# Substitutions in a minibinder against a bacterial dehydratase

The target is (3R)-hydroxymyristoyl-[ACP] dehydratase from Flavobacteriaceae.

Target sequence: MILHNFYRITQKSVTAQQRTTEIEINKDHEIYNGHFPGRPVTPGVVLMQLFKEEVERHFQKQLQLVRAENVKFMAVCNPSEDAKVILESEIEETGEFIKLKGLAKNGKGNVLKISSLYRILS

Starting binder sequence: SKKEEARDAIEVAVFLTANLPPTPALEAPRRKMKKLAKSPGITAEQVKKILREMVAAVEKYPPSTARKLVLRVLRDLIEALSQ

Computed backbone of the complex, before any changes:
Amino acid sequence: MILHNFYRITQKSVTAQQRTTEIEINKDHEIYNGHFPGRPVTPGVVLMQLFKEEVERHFQKQLQLVRAENVKFMAVCNPSEDAKVILESEIEETGEFIKLKGLAKNGKGNVLKISSLYRILS
Amino acid sequence: SKKEEARDAIEVAVFLTANLPPTPALEAPRRKMKKLAKSPGITAEQVKKILREMVAAVEKYPPSTARKLVLRVLRDLIEALSQ
């Protein structure tokens, strides 16, 4: 996992094609150094990686991003204001590919929406 | 379509680099991507060339988890557009 010590999973709920994972972000993580004093901003690439790790955890496989579309950054994620993030994932396996539709939310509303296609590496 | 794949890669590249500390080396390829996104004749080769410029710019950042993640995604996009 690339996001070492960045978050912990506090709750999970899994249905047939949908996963809901609640995480708590470590607001003191090195990712926030220098960005910005008094107002941490979670980078969009980190939010994307949260979903990739959800899919890797679900399949117990390493994945490679092939394509992402409809990537929409909808709000700033500031863990000092709200460290809890809910990740909603719809995951569909299609041959050697995995499709993800992801929505990240916090107490203020939607944070990130993304559709990703991954190739299974192992 | 292949044209849509190239446009998607542009959008991802601009998104990935949006919250990094700005540098002149990164601003230039970001501007090129935004301009290319409006063009009717986008090719995978045009996008890959600019992605390589972005990789070179991000490689100049101090080591960090964000840097590692951005480089991985940029390189994955280059590989995908080469298939």

Nothing here was measured: every structure and every effect on binding is a model's prediction.

1. The first mutant carries F15->S in the binder's helix 1, where the phenylalanine ring lies against target G44, M48, V71, F73 and L112. Judged against the starting design, its predicted hold on the target is far looser. Serine reaches only target V71, so a small polar side chain probably leaves much of this hydrophobic patch uncovered. The start remains the working design.

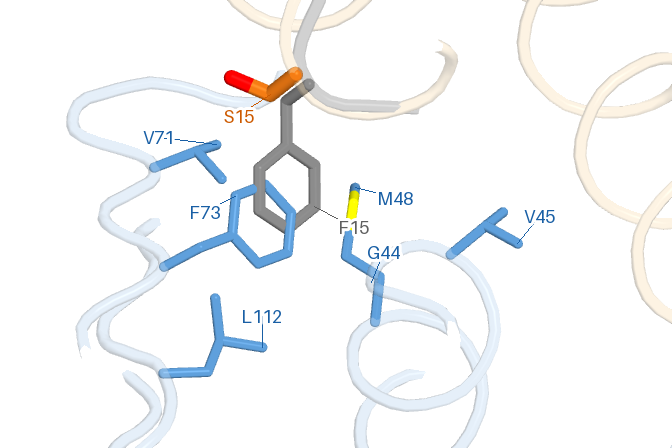
F15->S, with the old side chain in gray, the new one in orange, and target G44, V45, M48, V71, F73 and L112 in blue. Each close-up shows one of several predicted models, with close polar atoms joined by dashes; some don't hold up in repeat predictions, and the text doesn't count them.

2. The substitution L16->M alters the next binder residue, which rests on target V45 and M48. What it produces is much weaker predicted binding. Methionine keeps both partners, while binder F15 loses touch with target L112. The longer chain may disturb its neighbor, but the contacts hardly explain so large a loss.

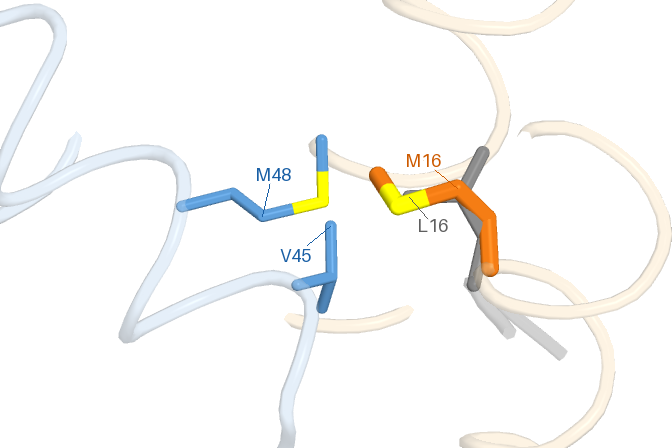
L16->M beside target V45 and M48.

3. In the binder's helix 4, A66->V enlarges an alanine that only grazes target V45. It seems from the model that this substitution is favorable to binding, and it enters the working design. Valine lightly touches target P43 as well as V45, perhaps filling a little space beside these nonpolar residues.

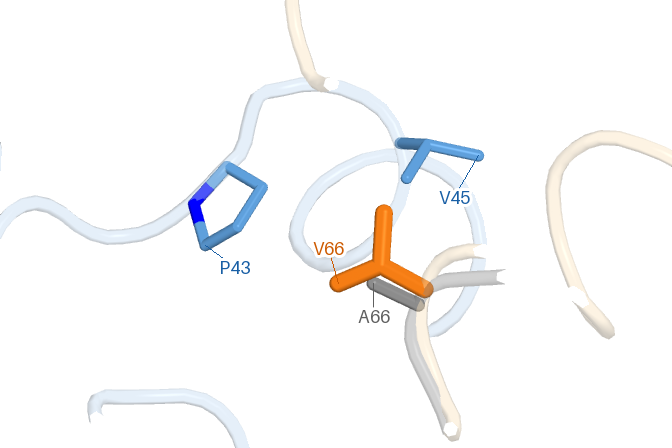
A66->V beside target P43 and V45.

4. Binder T65 hydrogen-bonds to target E30 and leans on target I31. With T65->K, the computed hold is far looser than the working design's. Lysine forms a salt bridge with target E30 but gives up I31, and binder R72 and D76 lose their packing on target I2 and Q64, respectively. The charge pair apparently cannot replace threonine's compact fit.

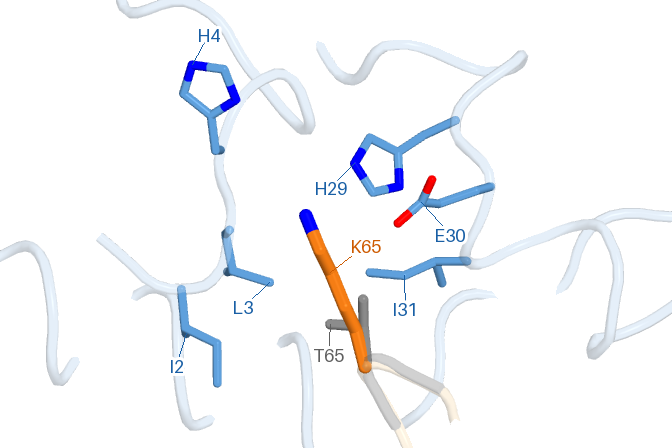
T65->K with target I2, H29, E30 and I31.

5. The substitution F15->T removes the binder's ring from target G44, M48, V71 and F73. It produces essentially unaltered predicted binding, and the working design keeps phenylalanine. Threonine contacts only target F73. Its methyl group may suit the patch better than serine does, but the contacts do not explain why the ring is missed so little.

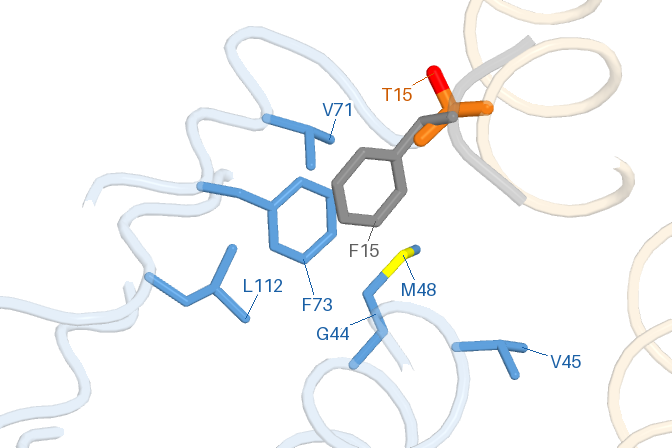
F15->T among target G44, M48, V71, F73 and L112.

6. Binder D8 lies against a target strand, forming a salt bridge with R67 while close to the like charge of E69. Placed in the working design, D8->Q is predicted to be strongly unfavorable to binding. Glutamine still touches target R67 and hydrogen-bonds to E69. Losing the salt bridge probably costs more than relieving the repulsion returns.

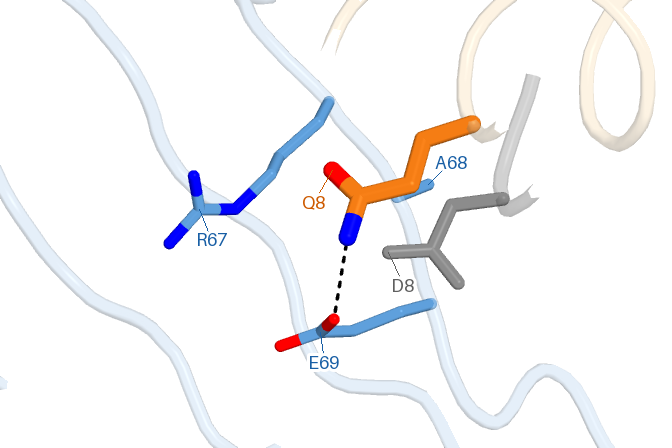
D8->Q beside target R67, A68 and E69.

7. The substitution E4->Y replaces a helix 1 glutamate that just brushes target R67. Compared with the working design, this mutant has a far looser modelled grip. Tyrosine lies against target R67 and hydrogen-bonds to the backbone of A68. These added contacts do not account for the loss, though removing a negative charge near the arginine may contribute.

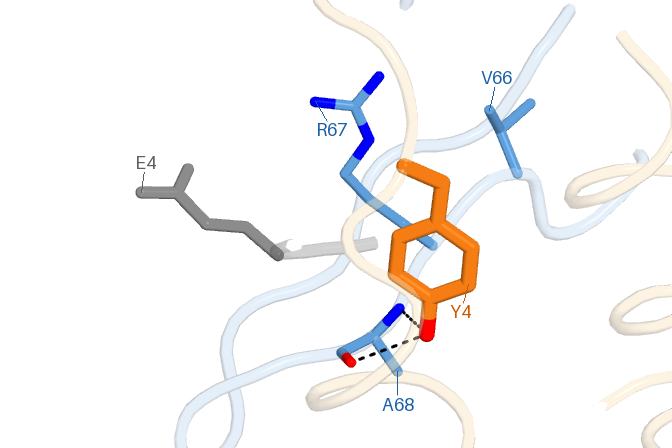
E4->Y near target V66, R67 and A68, with the old binder laid onto the new pose.

8. In helix 4, D76->A trims an aspartate that sits against target Q64 and L65. The predicted result is much weaker binding. Alanine retains only target L65. Helix 1 contacts change too: binder D8 loses its salt bridge to target R67, binder F15 leaves target M48, and binder V12 trades target A68 for V71. The aspartate may therefore help seat the whole binder.

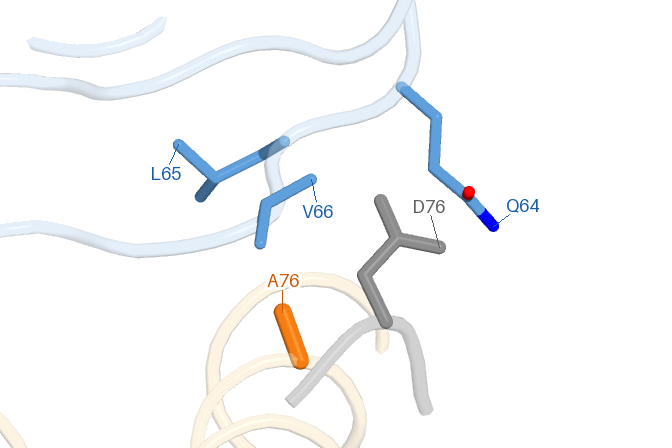
D76->A beside target Q64, L65 and V66.

9. This mutant combines D8->Y, at the aspartate paired with target R67, and L77->Y, at a leucine that skims target V66. In the model, the pair seems strongly unfavorable to binding. Binder Y8 touches target R67 and E69 without a salt bridge, while binder Y77 meets target V66 and R67 and hydrogen-bonds to the former's backbone. Binder D76 and A80 lose their packing on target L65 and V66, respectively, which suggests crowding, although this mutant alone cannot apportion blame.

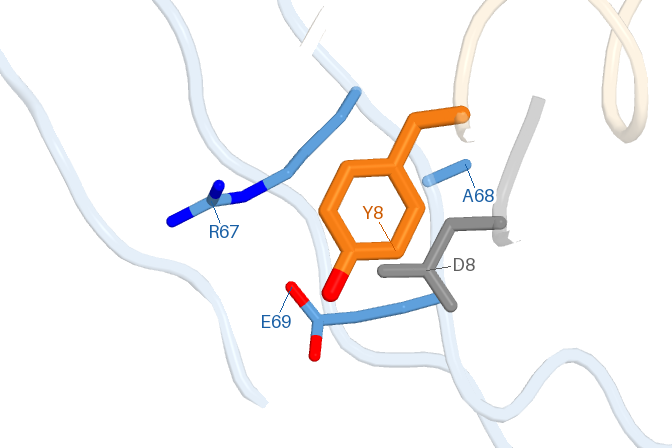
D8->Y, from the double mutant, with target R67, A68 and E69.

10. Binder L69 nestles among target I2, V45, V46 and Q49. Set against the working design, the L69->Y mutant is predicted to hold far more loosely. The model cannot place it reliably, so its contacts are unknown. A site that accommodates leucine may lack room for a rigid ring with a polar tip.

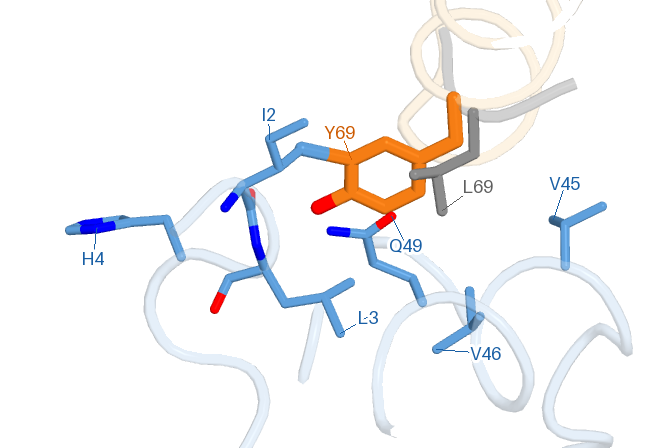
L69->Y with target I2, V45, V46 and Q49.

11. Here N19->S accompanies A80->I. Binder N19 touches target P43 and V45 and hydrogen-bonds to the backbone of G44 and V45, while binder A80 rests on target V66. Together the substitutions produce much weaker computed binding. Serine keeps the hydrogen bonds but loses target P43, isoleucine stays on target V66, and binder D76 no longer packs against target L65. Extra bulk might displace helix 4, but the two effects are not separated here.

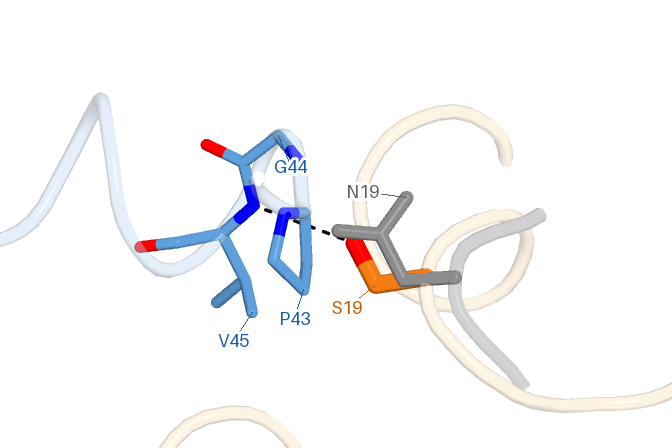
N19->S, from the double mutant, with target P43, G44 and V45.

12. The substitution E79->N shortens and neutralizes a binder residue that hydrogen-bonds to target Q64 and forms a salt bridge with target R119. It seems inconsequential for predicted binding and is not carried forward. Asparagine makes only glancing contact with target Q64. The lost interactions may be worth little because water competes for such polar groups.

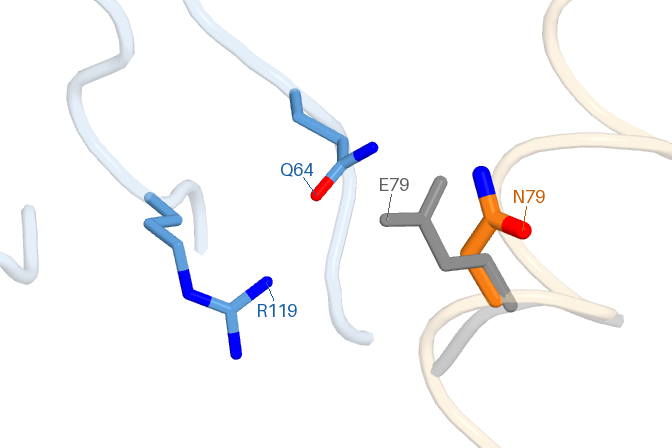
E79->N beside target Q64 and R119.

13. The next mutant joins D8->Y to D76->E, changing the binder aspartates that face target R67 and E69 and target Q64 and L65, respectively. Its predicted hold is looser than that of the working design. Tyrosine hydrogen-bonds to target E69, and binder E5 takes over the salt bridge to target R67. Binder E76 keeps its neighbors and adds a salt bridge to target K52. The new charge pairs apparently fail to repay what is lost.

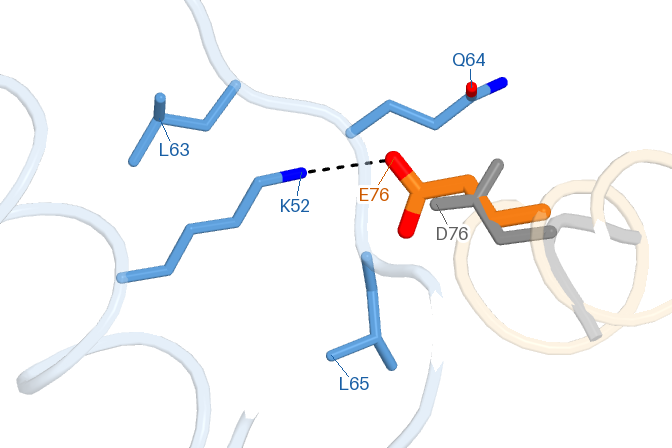
D76->E with target K52, L63, Q64 and L65.

14. Now D8->Y is made alone, again removing the binder's charge beside target R67 and E69. What it produces is weaker predicted binding. Tyrosine touches both residues and hydrogen-bonds to target E69, and binder E5 again pairs with target R67. As with glutamine, a neutral side chain seems a poor replacement for aspartate. This substitution could account for the loss in mutant 13, whereas L77->Y probably deepens the loss in mutant 9.

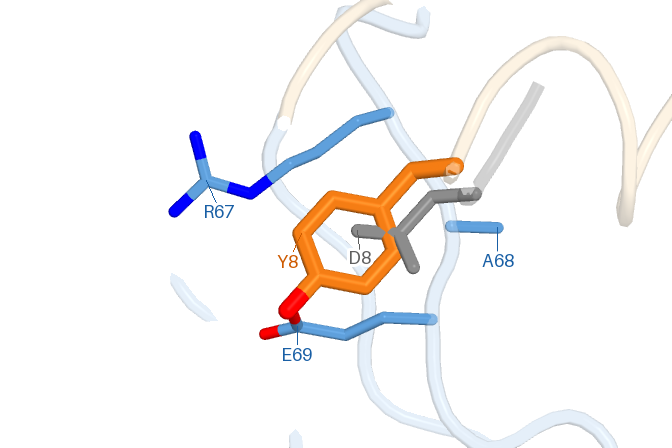
D8->Y beside target R67, A68 and E69.

15. The substitution T65->R replaces the binder threonine that engages target E30 and I31. In the working design it appears, by prediction, unfavorable to binding. Arginine touches both residues, forms a salt bridge with target E30, and hydrogen-bonds to the backbone of target M1 and I2, while binder D76 loses its packing on target L65. The added bonds may explain why it costs less than lysine, yet the site seems to prefer a short side chain.

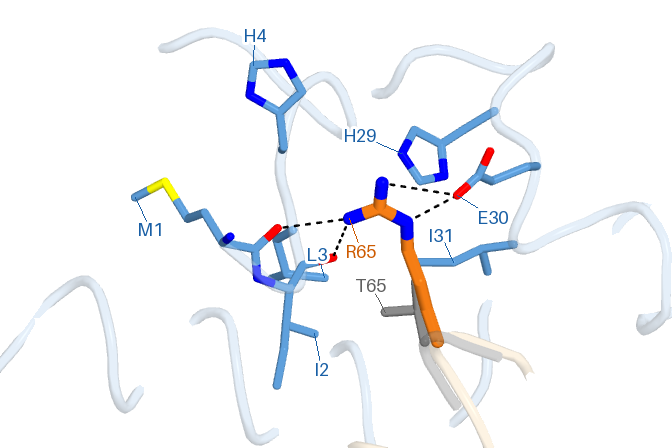
T65->R with target M1, I2, E30 and I31.

16. This mutant carries only N19->S, at the asparagine that touches target P43 and bonds to the backbone of G44 and V45. Judged against the working design, its predicted hold is firmer, and serine is carried forward. Serine preserves those hydrogen bonds and the packing on target V45. Binder V66 now meets target I31, and binder Q83 hydrogen-bonds to target R119. The shorter side chain may allow closer seating, and the result points to A80->I as the liability in mutant 11.

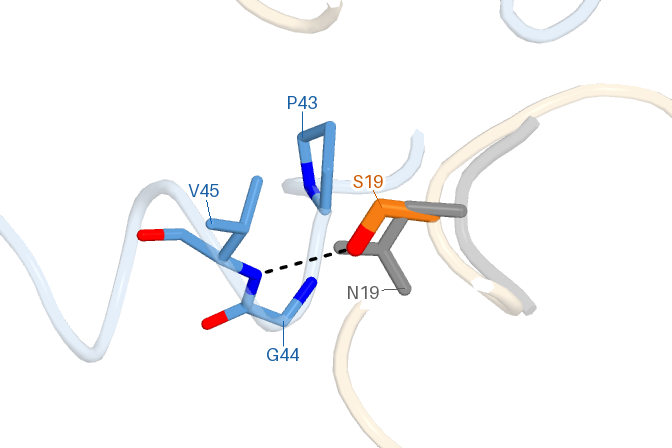
N19->S beside target P43, G44 and V45.

17. In helix 1, I10->A changes a residue with no steady target contact, and L16->V changes one resting on target V45. The pair produces tighter predicted binding, and both join the working design. Alanine still has no steady partner, valine meets target V45 and M48, and binder Q83 loses its bond to target R119. A compact branched residue may fit this target helix well, in keeping with methionine's poor showing, but neither substitution is tested alone.

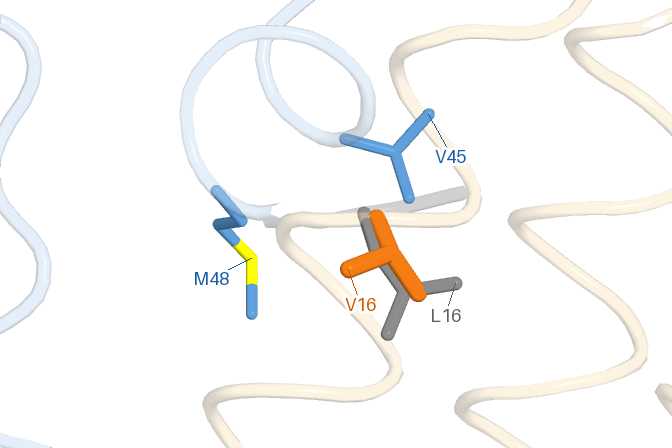
L16->V beside target V45 and M48.

18. The substitutions F15->W and A80->F enlarge two binder residues, the first lying against target G44, M48, V71, F73 and L112 and the second against target V66. The combination seems strongly unfavorable to modelled binding. Tryptophan loses target F73 and L112, while phenylalanine stays on target V66. Binder V73 replaces D76 in packing against target L65. Either ring could be too large, and the one at binder position 80 recalls the isoleucine of mutant 11.

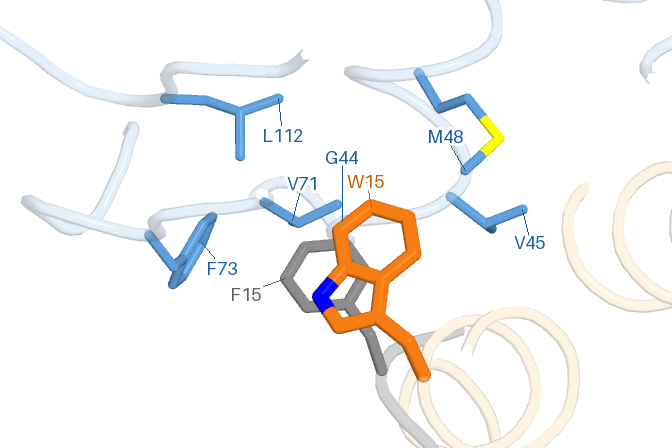
F15->W among target G44, M48, V71, F73 and L112.

19. The substitution V73->K puts a charge at a helix 4 position in faint contact with target V45 and L65. Relative to the working design, the predicted hold is neither firmer nor looser, and valine stays. Lysine lies along target V45 and hydrogen-bonds to Q49, but repulsion from nearby target K52 may cancel these gains.

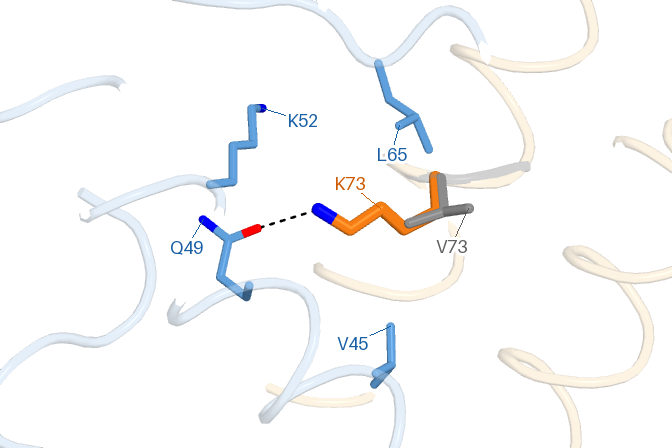
V73->K with target V45, Q49, K52 and L65.

The best design overall carries I10->A, L16->V, N19->S and A66->V. It is predicted to bind far better than the start, and its interface is modelled with confidence.

Final binder sequence: SKKEEARDAAEVAVFVTASLPPTPALEAPRRKMKKLAKSPGITAEQVKKILREMVAAVEKYPPSTVRKLVLRVLRDLIEALSQ

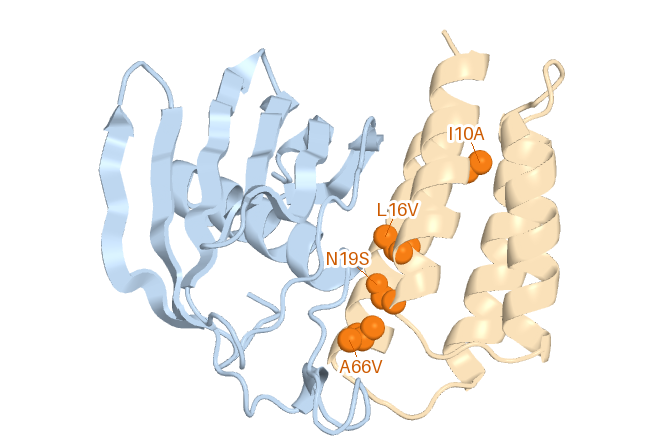
The whole final complex, with the target in pale blue, the binder in pale orange, and side chains that differ from the start as orange spheres.

Against this target, the predictions favor closely sized nonpolar side chains on binder helices 1 and 4. Binder V16, L69 and V70 gather around target V45, binder V66 meets target I31, and binder F15 covers the patch around target M48, V71 and F73. Threonine is tolerated at binder position 15, whereas serine is not. The support for binder V16 is shared with A10.

The favored polar residues are short: binder S19 at the backbone of target G44 and V45, binder T65 at target E30, binder D8 opposite target R67, and binder D76 against target Q64 and L65, where glutamate may also serve but alanine fares badly. Binder positions 73 and 79 each accept a change with little effect.

The predictions disfavor neutral replacements for binder D8, long basic residues at binder position 65, methionine at 16, tyrosine at 4 or 69, and probably added bulk at 77 and 80. A new hydrogen bond or salt bridge from a larger side chain repeatedly fails to improve predicted binding, so a compact fit appears to matter more here than added contacts.